Side-chain chemistry at an antibody interface with a CdiI immunity protein

A site built mostly from loops poses an awkward chemical problem. Aromatic rings and prolines lie beside charged groups and exposed backbone, so a binder has to cover greasy surface while repaying any polar group that it strips of water. The site considered here belonged to a CdiI immunity protein domain-containing protein from Streptomycetaceae, and the binder was an antibody Fv with a heavy and a light chain.

The target sequence was: MRGCDVPYHLRFFFEYGVDHTPLWPGPPAAPDVDSPYGSPCELERLPISPAIRAELERLCAWYQSSLDWDYPPDPSPWPAEQWELFGQQADAVLETLRHELGDGWVVMDLRKPS

The starting design was: VH: QVQLQESGPGLVKPSETLSLTCTVSGFSVKFYSGHWVRQAPGKGLEWLGVIFAKGRTFYNTPFTSRLTISVDTSKNQFSLKLSSVTAADTAVYYCARGLGFTLDHWGQGTLVTVSS VL: EIVLTQSPDFQSVTPKEKVTITCRASQSVSSDLHWYQQKPDQSPKLLIKHSSYLESGIPSRFSGSGSGTDFTLTINSLEAEDAATYYCQQSHYRLWTFGQGTKLEIK

Predicted structure:
Amino acid sequence: MRGCDVPYHLRFFFEYGVDHTPLWPGPPAAPDVDSPYGSPCELERLPISPAIRAELERLCAWYQSSLDWDYPPDPSPWPAEQWELFGQQADAVLETLRHELGDGWVVMDLRKPS
Amino acid sequence: QVQLQESGPGLVKPSETLSLTCTVSGFSVKFYSGHWVRQAPGKGLEWLGVIFAKGRTFYNTPFTSRLTISVDTSKNQFSLKLSSVTAADTAVYYCARGLGFTLDHWGQGTLVTVSS
Amino acid sequence: EIVLTQSPDFQSVTPKEKVTITCRASQSVSSDLHWYQQKPDQSPKLLIKHSSYLESGIPSRFSGSGSGTDFTLTINSLEAEDAATYYCQQSHYRLWTFGQGTKLEIK
Repeated sequence: MRGCDVPYHLRFFFEYGVDHTPLWPGPPAAPDVDSPYGSPCELERLPISPAIRAELERLCAWYQSSLDWDYPPDPSPWPAEQWELFGQQADAVLETLRHELGDGWVVMDLRKPS
Repeated sequence: QVQLQESGPGLVKPSETLSLTCTVSGFSVKFYSGHWVRQAPGKGLEWLGVIFAKGRTFYNTPFTSRLTISVDTSKNQFSLKLSSVTAADTAVYYCARGLGFTLDHWGQGTLVTVSS
Repeated sequence: EIVLTQSPDFQSVTPKEKVTITCRASQSVSSDLHWYQQKPDQSPKLLIKHSSYLESGIPSRFSGSGSGTDFTLTINSLEAEDAATYYCQQSHYRLWTFGQGTKLEIK
């Protein structure tokens, strides 16, 4: 039984070809961010600062360079230290994002362990 | 619910083009990679190729001259064409959704027989 | 090309036994090795991703381990519905490849 409102869920992960947001509606999704095709969340529809939006966008764009687009089956052109730096920055943004969204939201970190 | 469904002719004559469509629901082809995998009768799985979000394609080496994968975002579909088929192309053909280079959802598969 | 060699090709197994299947890569694939289950006349189903991470909805009797070239899928306390063919797949190098498959049958 749903008593009061439950927090809305967002899933946090980066995907190749999606260079503008790492946030995806989870169940339960907020009405303003839900999509009939499970589309990723447009960042301007979330109650977050322009600074966090810019950082999320930057990380998504940066993530695209971790795939060899000339031959995607090849290993990532990123060395281990670049993966580490990316992970550190993504961790920092996720922490700030959770703080800005507050208790009405749960951000599930579904990034890959590597 | 994420679902994928292959469709197309089950019988194709040698030297002709095999054409299949994957219709998806529960996600948008604009935002996920689409893959084709086949399985000859009694054999293992063979990855054919991928179409990434925004339309970039890559094909397994033996198929680079014969294979085309395409997407129709308005219909939420991606498709496969394999030209100049022979009996060796007889297989069950699967479409699958890619996420992080895993194939997390698969269609039911469709048997295509190449026969005179 | 990365060749994935599974062992065994076929195994007849008894319910409630622990079953171990191996996958050996011809070169290191780091942890970019995934496992699929295919029951007769069905499509493959993702079981384990990145060597050891169980996919949502997969029973906990399945587990995976390994890195580099040597990987293991374990079924703890086998059940009858686990009769299937199991495939490993690598996503680390060049072109994606699958192992040749391991078929499990219930005795």

All structures and binding effects described here were computed, and none should be taken as an experimental result. Numbering runs sequentially along each chain and follows no antibody scheme. Each mutant was made from the working design, the best so far, and its swaps were carried forward only if predicted binding improved.

The first mutant combined heavy F31Y in CDR-H1 with light L95N in CDR-L3. The starting design could not be placed reliably on the target, so neither old residue had assignable contacts. The mutant was predicted to behave as a poorer binder, and both swaps were dropped. Its placement was also uncertain, leaving no structural explanation and no way to divide the blame.

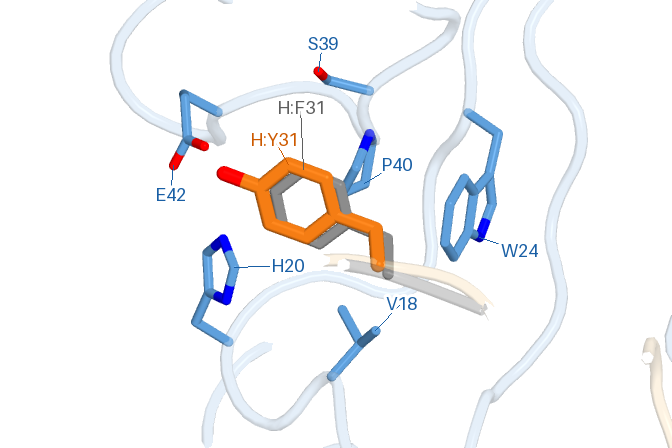
Heavy F31Y is shown near target H20, S39 and P40, with the old side chain gray, the new one orange and target residues blue. Throughout, dashed lines are the polar contacts of just the one model drawn; the description keeps to bonds found in a majority of the models.

Heavy G100Q put a side chain on a CDR-H3 glycine whose contacts were likewise unknown. The modelled interface was plausibly far more stable, and this mutant became the working design. The binder now had a defined position, with heavy Q100 resting against target F13, hydrogen bonding through its own backbone to target E15, and bonding to the backbone of target L110. Replacing glycine probably both restrained the loop and supplied a surface for the target ring to meet.

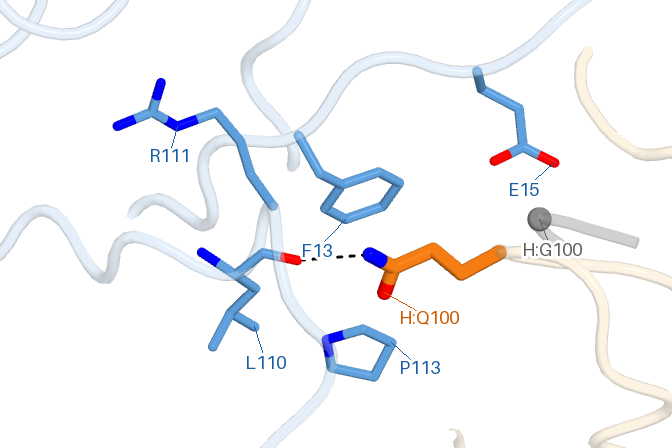
Heavy G100Q is shown with target F13, E15 and L110.

Heavy F31Y was then made alone, with the phenylalanine now lying against target H20, S39 and P40. Relative to the working design, the swap did not appreciably alter the predicted association, and phenylalanine stayed. Tyrosine kept target S39 and P40 but lost H20, which suggested that either ring could cover this patch adequately.

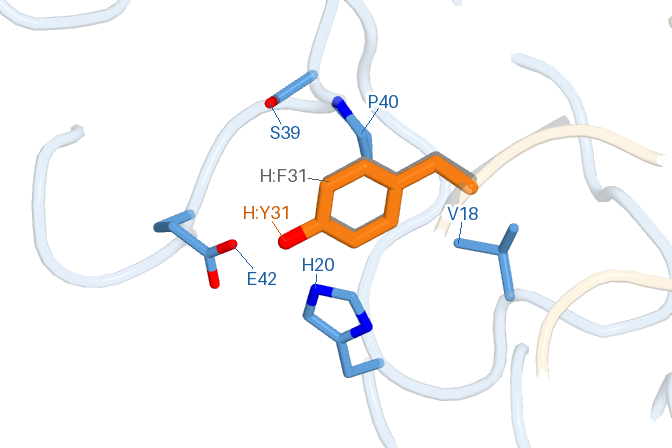
Heavy F31Y is shown with target H20, S39 and P40.

Light Y53E put an acid in place of a CDR-L2 ring that touched target P113. By the prediction, it probably left the binder holding the target about as tightly, and it was not kept. Glutamate found no lasting partner, while light H50 shifted from target P113 to K112. The contact between ring and proline seemed dispensable.

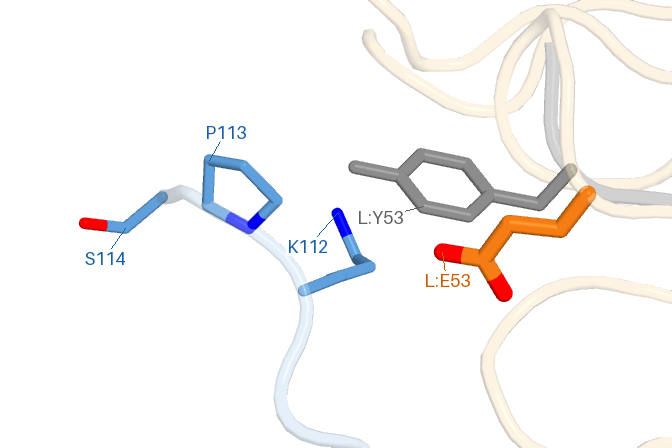
Light Y53E is shown with target K112, P113 and S114.

Heavy L99Y enlarged a CDR-H3 leucine nestled among target F13, E15 and W24. Benchmarked against the working design, the mutant ranked far lower for predicted binding. Tyrosine held only target F13, heavy F31 lost target H20, and contacts with target P73 gave way to others at W69 and P75. The likely lesson concerned shape: a branched aliphatic group fitted between the target's side chains, whereas a long, flat ring apparently could not without disturbing the wider interface.

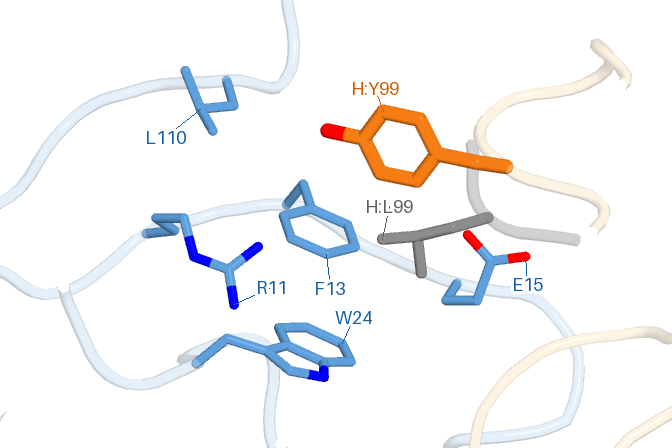
Heavy L99Y is shown with target F13, E15 and W24.

Heavy A53I added bulk to a CDR-H2 alanine that sat against target G17. In the computation, this mutant behaved as a compromised binder. Isoleucine still reached the glycine, but heavy K54 lost it, heavy F31 lost target H20, and heavy L99 lost target W24. New light chain contacts did not compensate. A glycine lets a partner come close to the backbone, and the bulky isoleucine may have obstructed that approach.

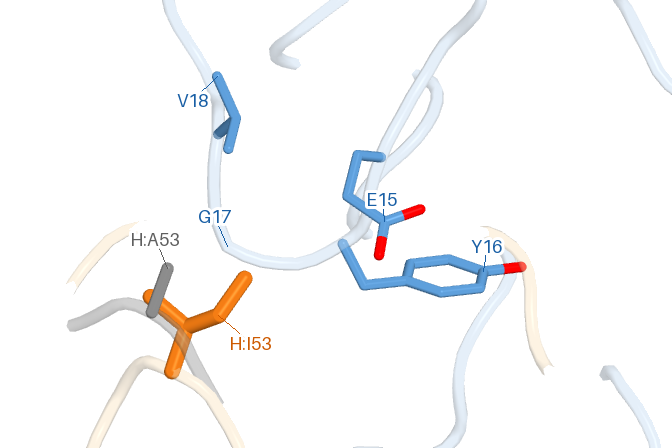
Heavy A53I is shown with target Y16, G17 and V18.

Light Y93G removed a CDR-L3 ring that had no persistent contact with the target. The predicted interface was plausibly as stable as before, and tyrosine was retained. Glycine made no lasting contact either. Even a large aromatic residue in a binding loop could apparently contribute little when it had nothing to lean on.

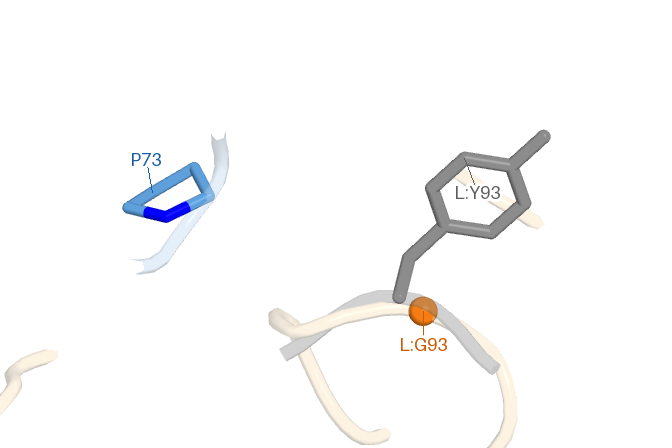
Light Y93G is shown with target P73.

Heavy F101M exchanged a CDR-H3 ring, which lay against target Y16, for a flexible thioether chain. Relative to the working design, it strengthened the predicted association and was carried forward. Methionine kept the contact with target Y16. Elsewhere, heavy F58 gained target L67 and light H92 gained target P75, while contacts with target P73 and that of heavy L99 with target W24 were lost. A slimmer side chain may have let the loops settle better, although these mixed changes gave no clear cause.

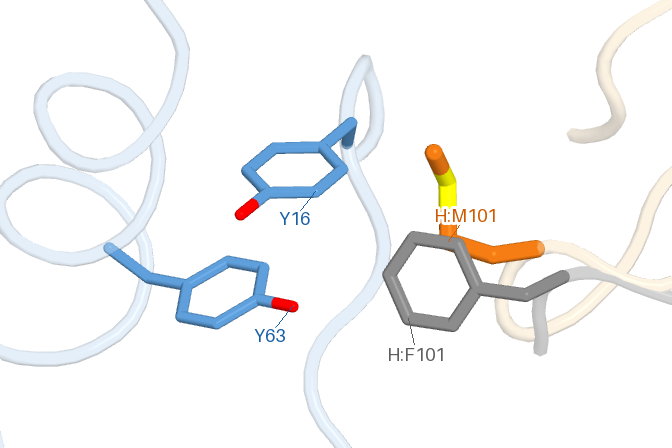
Heavy F101M is shown with target Y16 and Y63.

Heavy F52Y added a hydroxyl to a CDR-H2 ring that touched target Y16, L67 and W69. The mutant was expected to bind about as tightly and was set aside. Tyrosine met the same residues without forming a hydrogen bond to the target, so the hydroxyl seemed to be accommodated without earning anything.

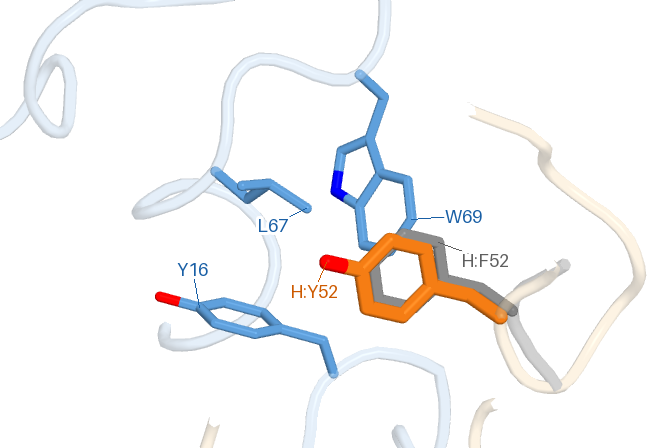
Heavy F52Y is shown with target Y16, L67 and W69.

The next mutant paired heavy Q100T with light Y53R. The glutamine had engaged target F13, E15 and L110, and the tyrosine had touched target P113. Set against the working design, the pair ranked about equally for computed binding and was not adopted. Threonine preserved the packing on target F13 and the backbone bond to E15 but lost L110, while arginine bonded to the backbone of target L110 and R111. The features shared by glutamine and threonine may have mattered most, though the arginine could have masked a loss.

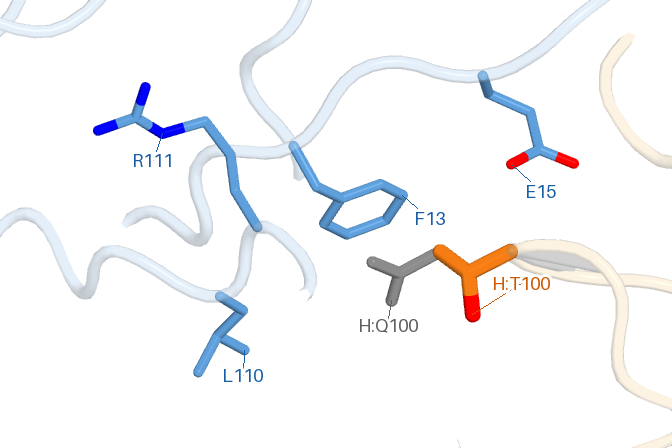
Heavy Q100T is shown with target F13, E15, L110 and R111.

Heavy G98K placed a long, positive side chain on a CDR-H3 glycine that only grazed target E15. The mutant was predicted to be a severely compromised binder. Lysine did form a salt bridge with target E15, while heavy F58 lost target L67. A salt bridge has to repay the cost of dehydrating both charges, and here that cost, crowding or the loss of a backbone shape suited to glycine probably outweighed it.

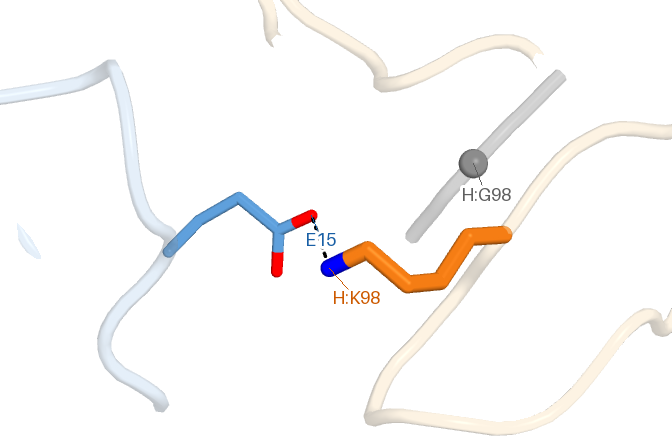
Heavy G98K is shown with target E15.

Heavy R56W was combined with light Y53N. The CDR-H2 arginine had lain along target W69 and bonded to its backbone, and the tyrosine had touched target P113. The modelled interface was plausibly about as stable as before, and neither swap was kept. Tryptophan still covered target W69 but without the hydrogen bond, asparagine had no steady partner, and heavy F52 and F58 both lost target L67. The contacts did not explain why these losses cost so little.

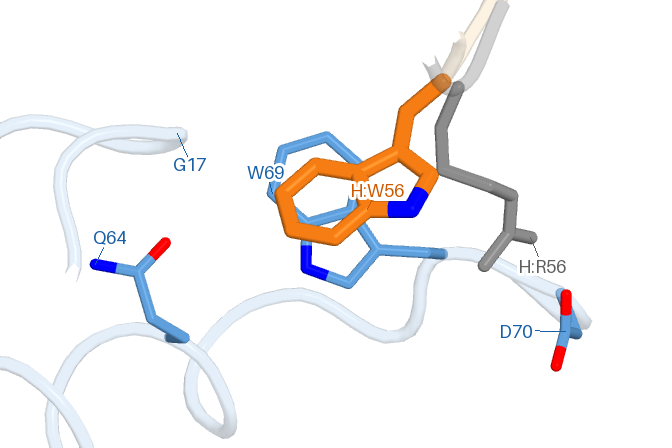
Heavy R56W is shown with target W69 and D70.

Heavy A53P and heavy M101D came together, replacing the alanine against target G17 and the methionine against target Y16. The pair strengthened the predicted association relative to the working design, and both swaps were carried forward. Proline stayed on target G17, while aspartate left Y16 for a salt bridge with target K112. Among other shifts, heavy R56 gained a bond to the backbone of target D70, and light R94 took up target Y16. Proline may have stiffened CDR-H2 and the charge pair may have helped, but neither swap was tested alone.

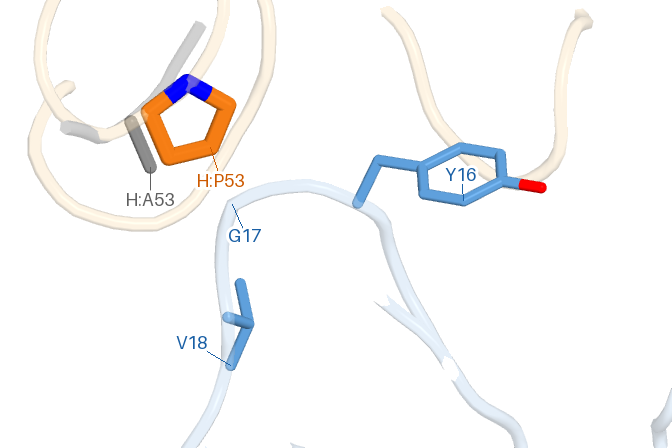
Heavy A53P is shown with target Y16, G17 and V18.

Heavy F52L put a smaller aliphatic group in place of the ring spanning target Y16, L67 and W69. According to the prediction, it probably tightened binding, and the mutant became the working design. Leucine touched only target W69. However, heavy P53 reached target V18, heavy R97 formed a salt bridge with target D32, and heavy Y32 moved its hydrogen bond from the backbone of target G38 to S39. Less bulk perhaps allowed the heavy chain to seat better, at the price of some local packing.

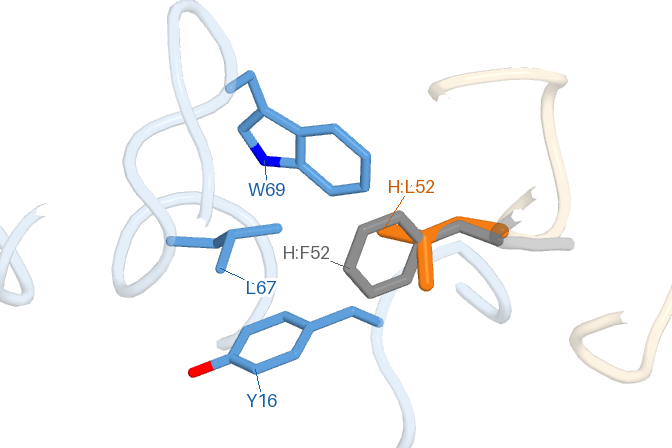
Heavy F52L is shown with target Y16, L67 and W69.

Light H50G removed a CDR-L2 side chain that leaned on target K112. Compared with the working design, the mutant ranked about level for predicted binding, so histidine stayed. Glycine made no steady contact. Packing against a flexible lysine was apparently worth little, perhaps because that lysine already had a charged partner.

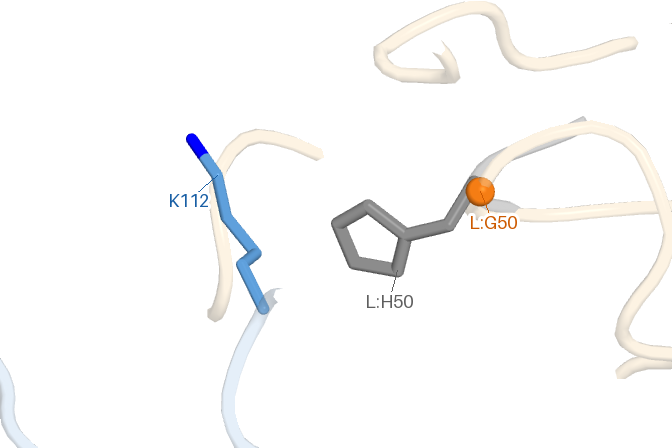
Light H50G is shown with target K112.

Heavy P53N substituted a polar amide for the proline against target G17 and V18. This mutant behaved as a weaker binder in the computation and was dropped. Asparagine still touched target G17 and bonded to the backbone of Y16 and G17, but it lost V18. The salt bridge from heavy R97 to target D32 also disappeared, and heavy Y32 returned to target G38. The new hydrogen bonds seemingly could not replace the seating that proline had supported.

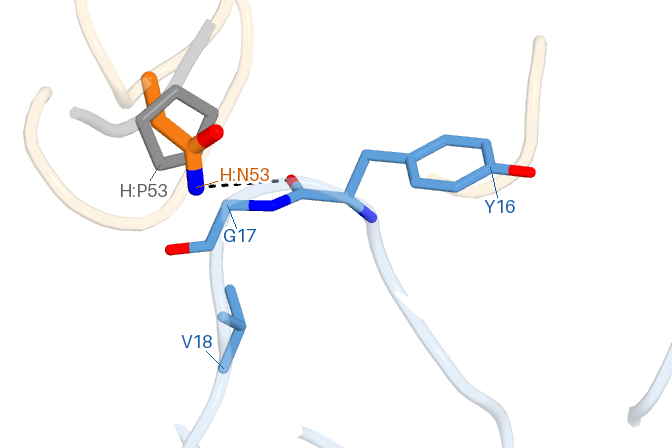
Heavy P53N is shown with target Y16, G17 and V18.

The best design overall carried heavy F52L, A53P, G100Q and F101D, the last reached by way of methionine, with the light chain unchanged. It ranked far above the start for predicted binding, and its interface was modelled with confidence.

Its sequence was: VH: QVQLQESGPGLVKPSETLSLTCTVSGFSVKFYSGHWVRQAPGKGLEWLGVILPKGRTFYNTPFTSRLTISVDTSKNQFSLKLSSVTAADTAVYYCARGLQDTLDHWGQGTLVTVSS VL: EIVLTQSPDFQSVTPKEKVTITCRASQSVSSDLHWYQQKPDQSPKLLIKHSSYLESGIPSRFSGSGSGTDFTLTINSLEAEDAATYYCQQSHYRLWTFGQGTKLEIK

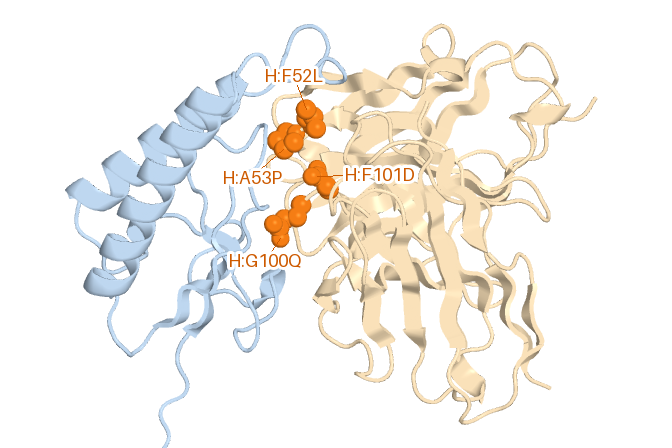
The whole final complex is shown with the target pale blue, the binder pale orange and the side chains that differ from the start as orange spheres.

The predictions favored an interface carried mainly by the heavy chain. In CDR-H3 they favored glycine at heavy 98, leucine at heavy 99 against target F13, E15 and W24, and glutamine, or possibly threonine, at heavy 100 against target F13. In CDR-H2 they favored leucine over an aromatic ring at heavy 52, beside target W69, and a compact, nonpolar residue at heavy 53, beside target G17. Proline there did best in company with aspartate at heavy 101, which joined light D32 in pairing with target K112. Around this core, heavy K54 and R97 paired with target D19 and D32, while heavy R56 and F58 and light R94 and L95 covered the target loop from L67 to P73.

Light 50, 53 and 93 tolerated the swaps tried, and heavy 31 accepted either ring. The choices to avoid were glycine at heavy 100, tyrosine at heavy 99, lysine at heavy 98, and isoleucine or asparagine at heavy 53. Across the series, the predictions favored side chains that suited the fit of the whole interface over those that merely added a local salt bridge or hydrogen bond.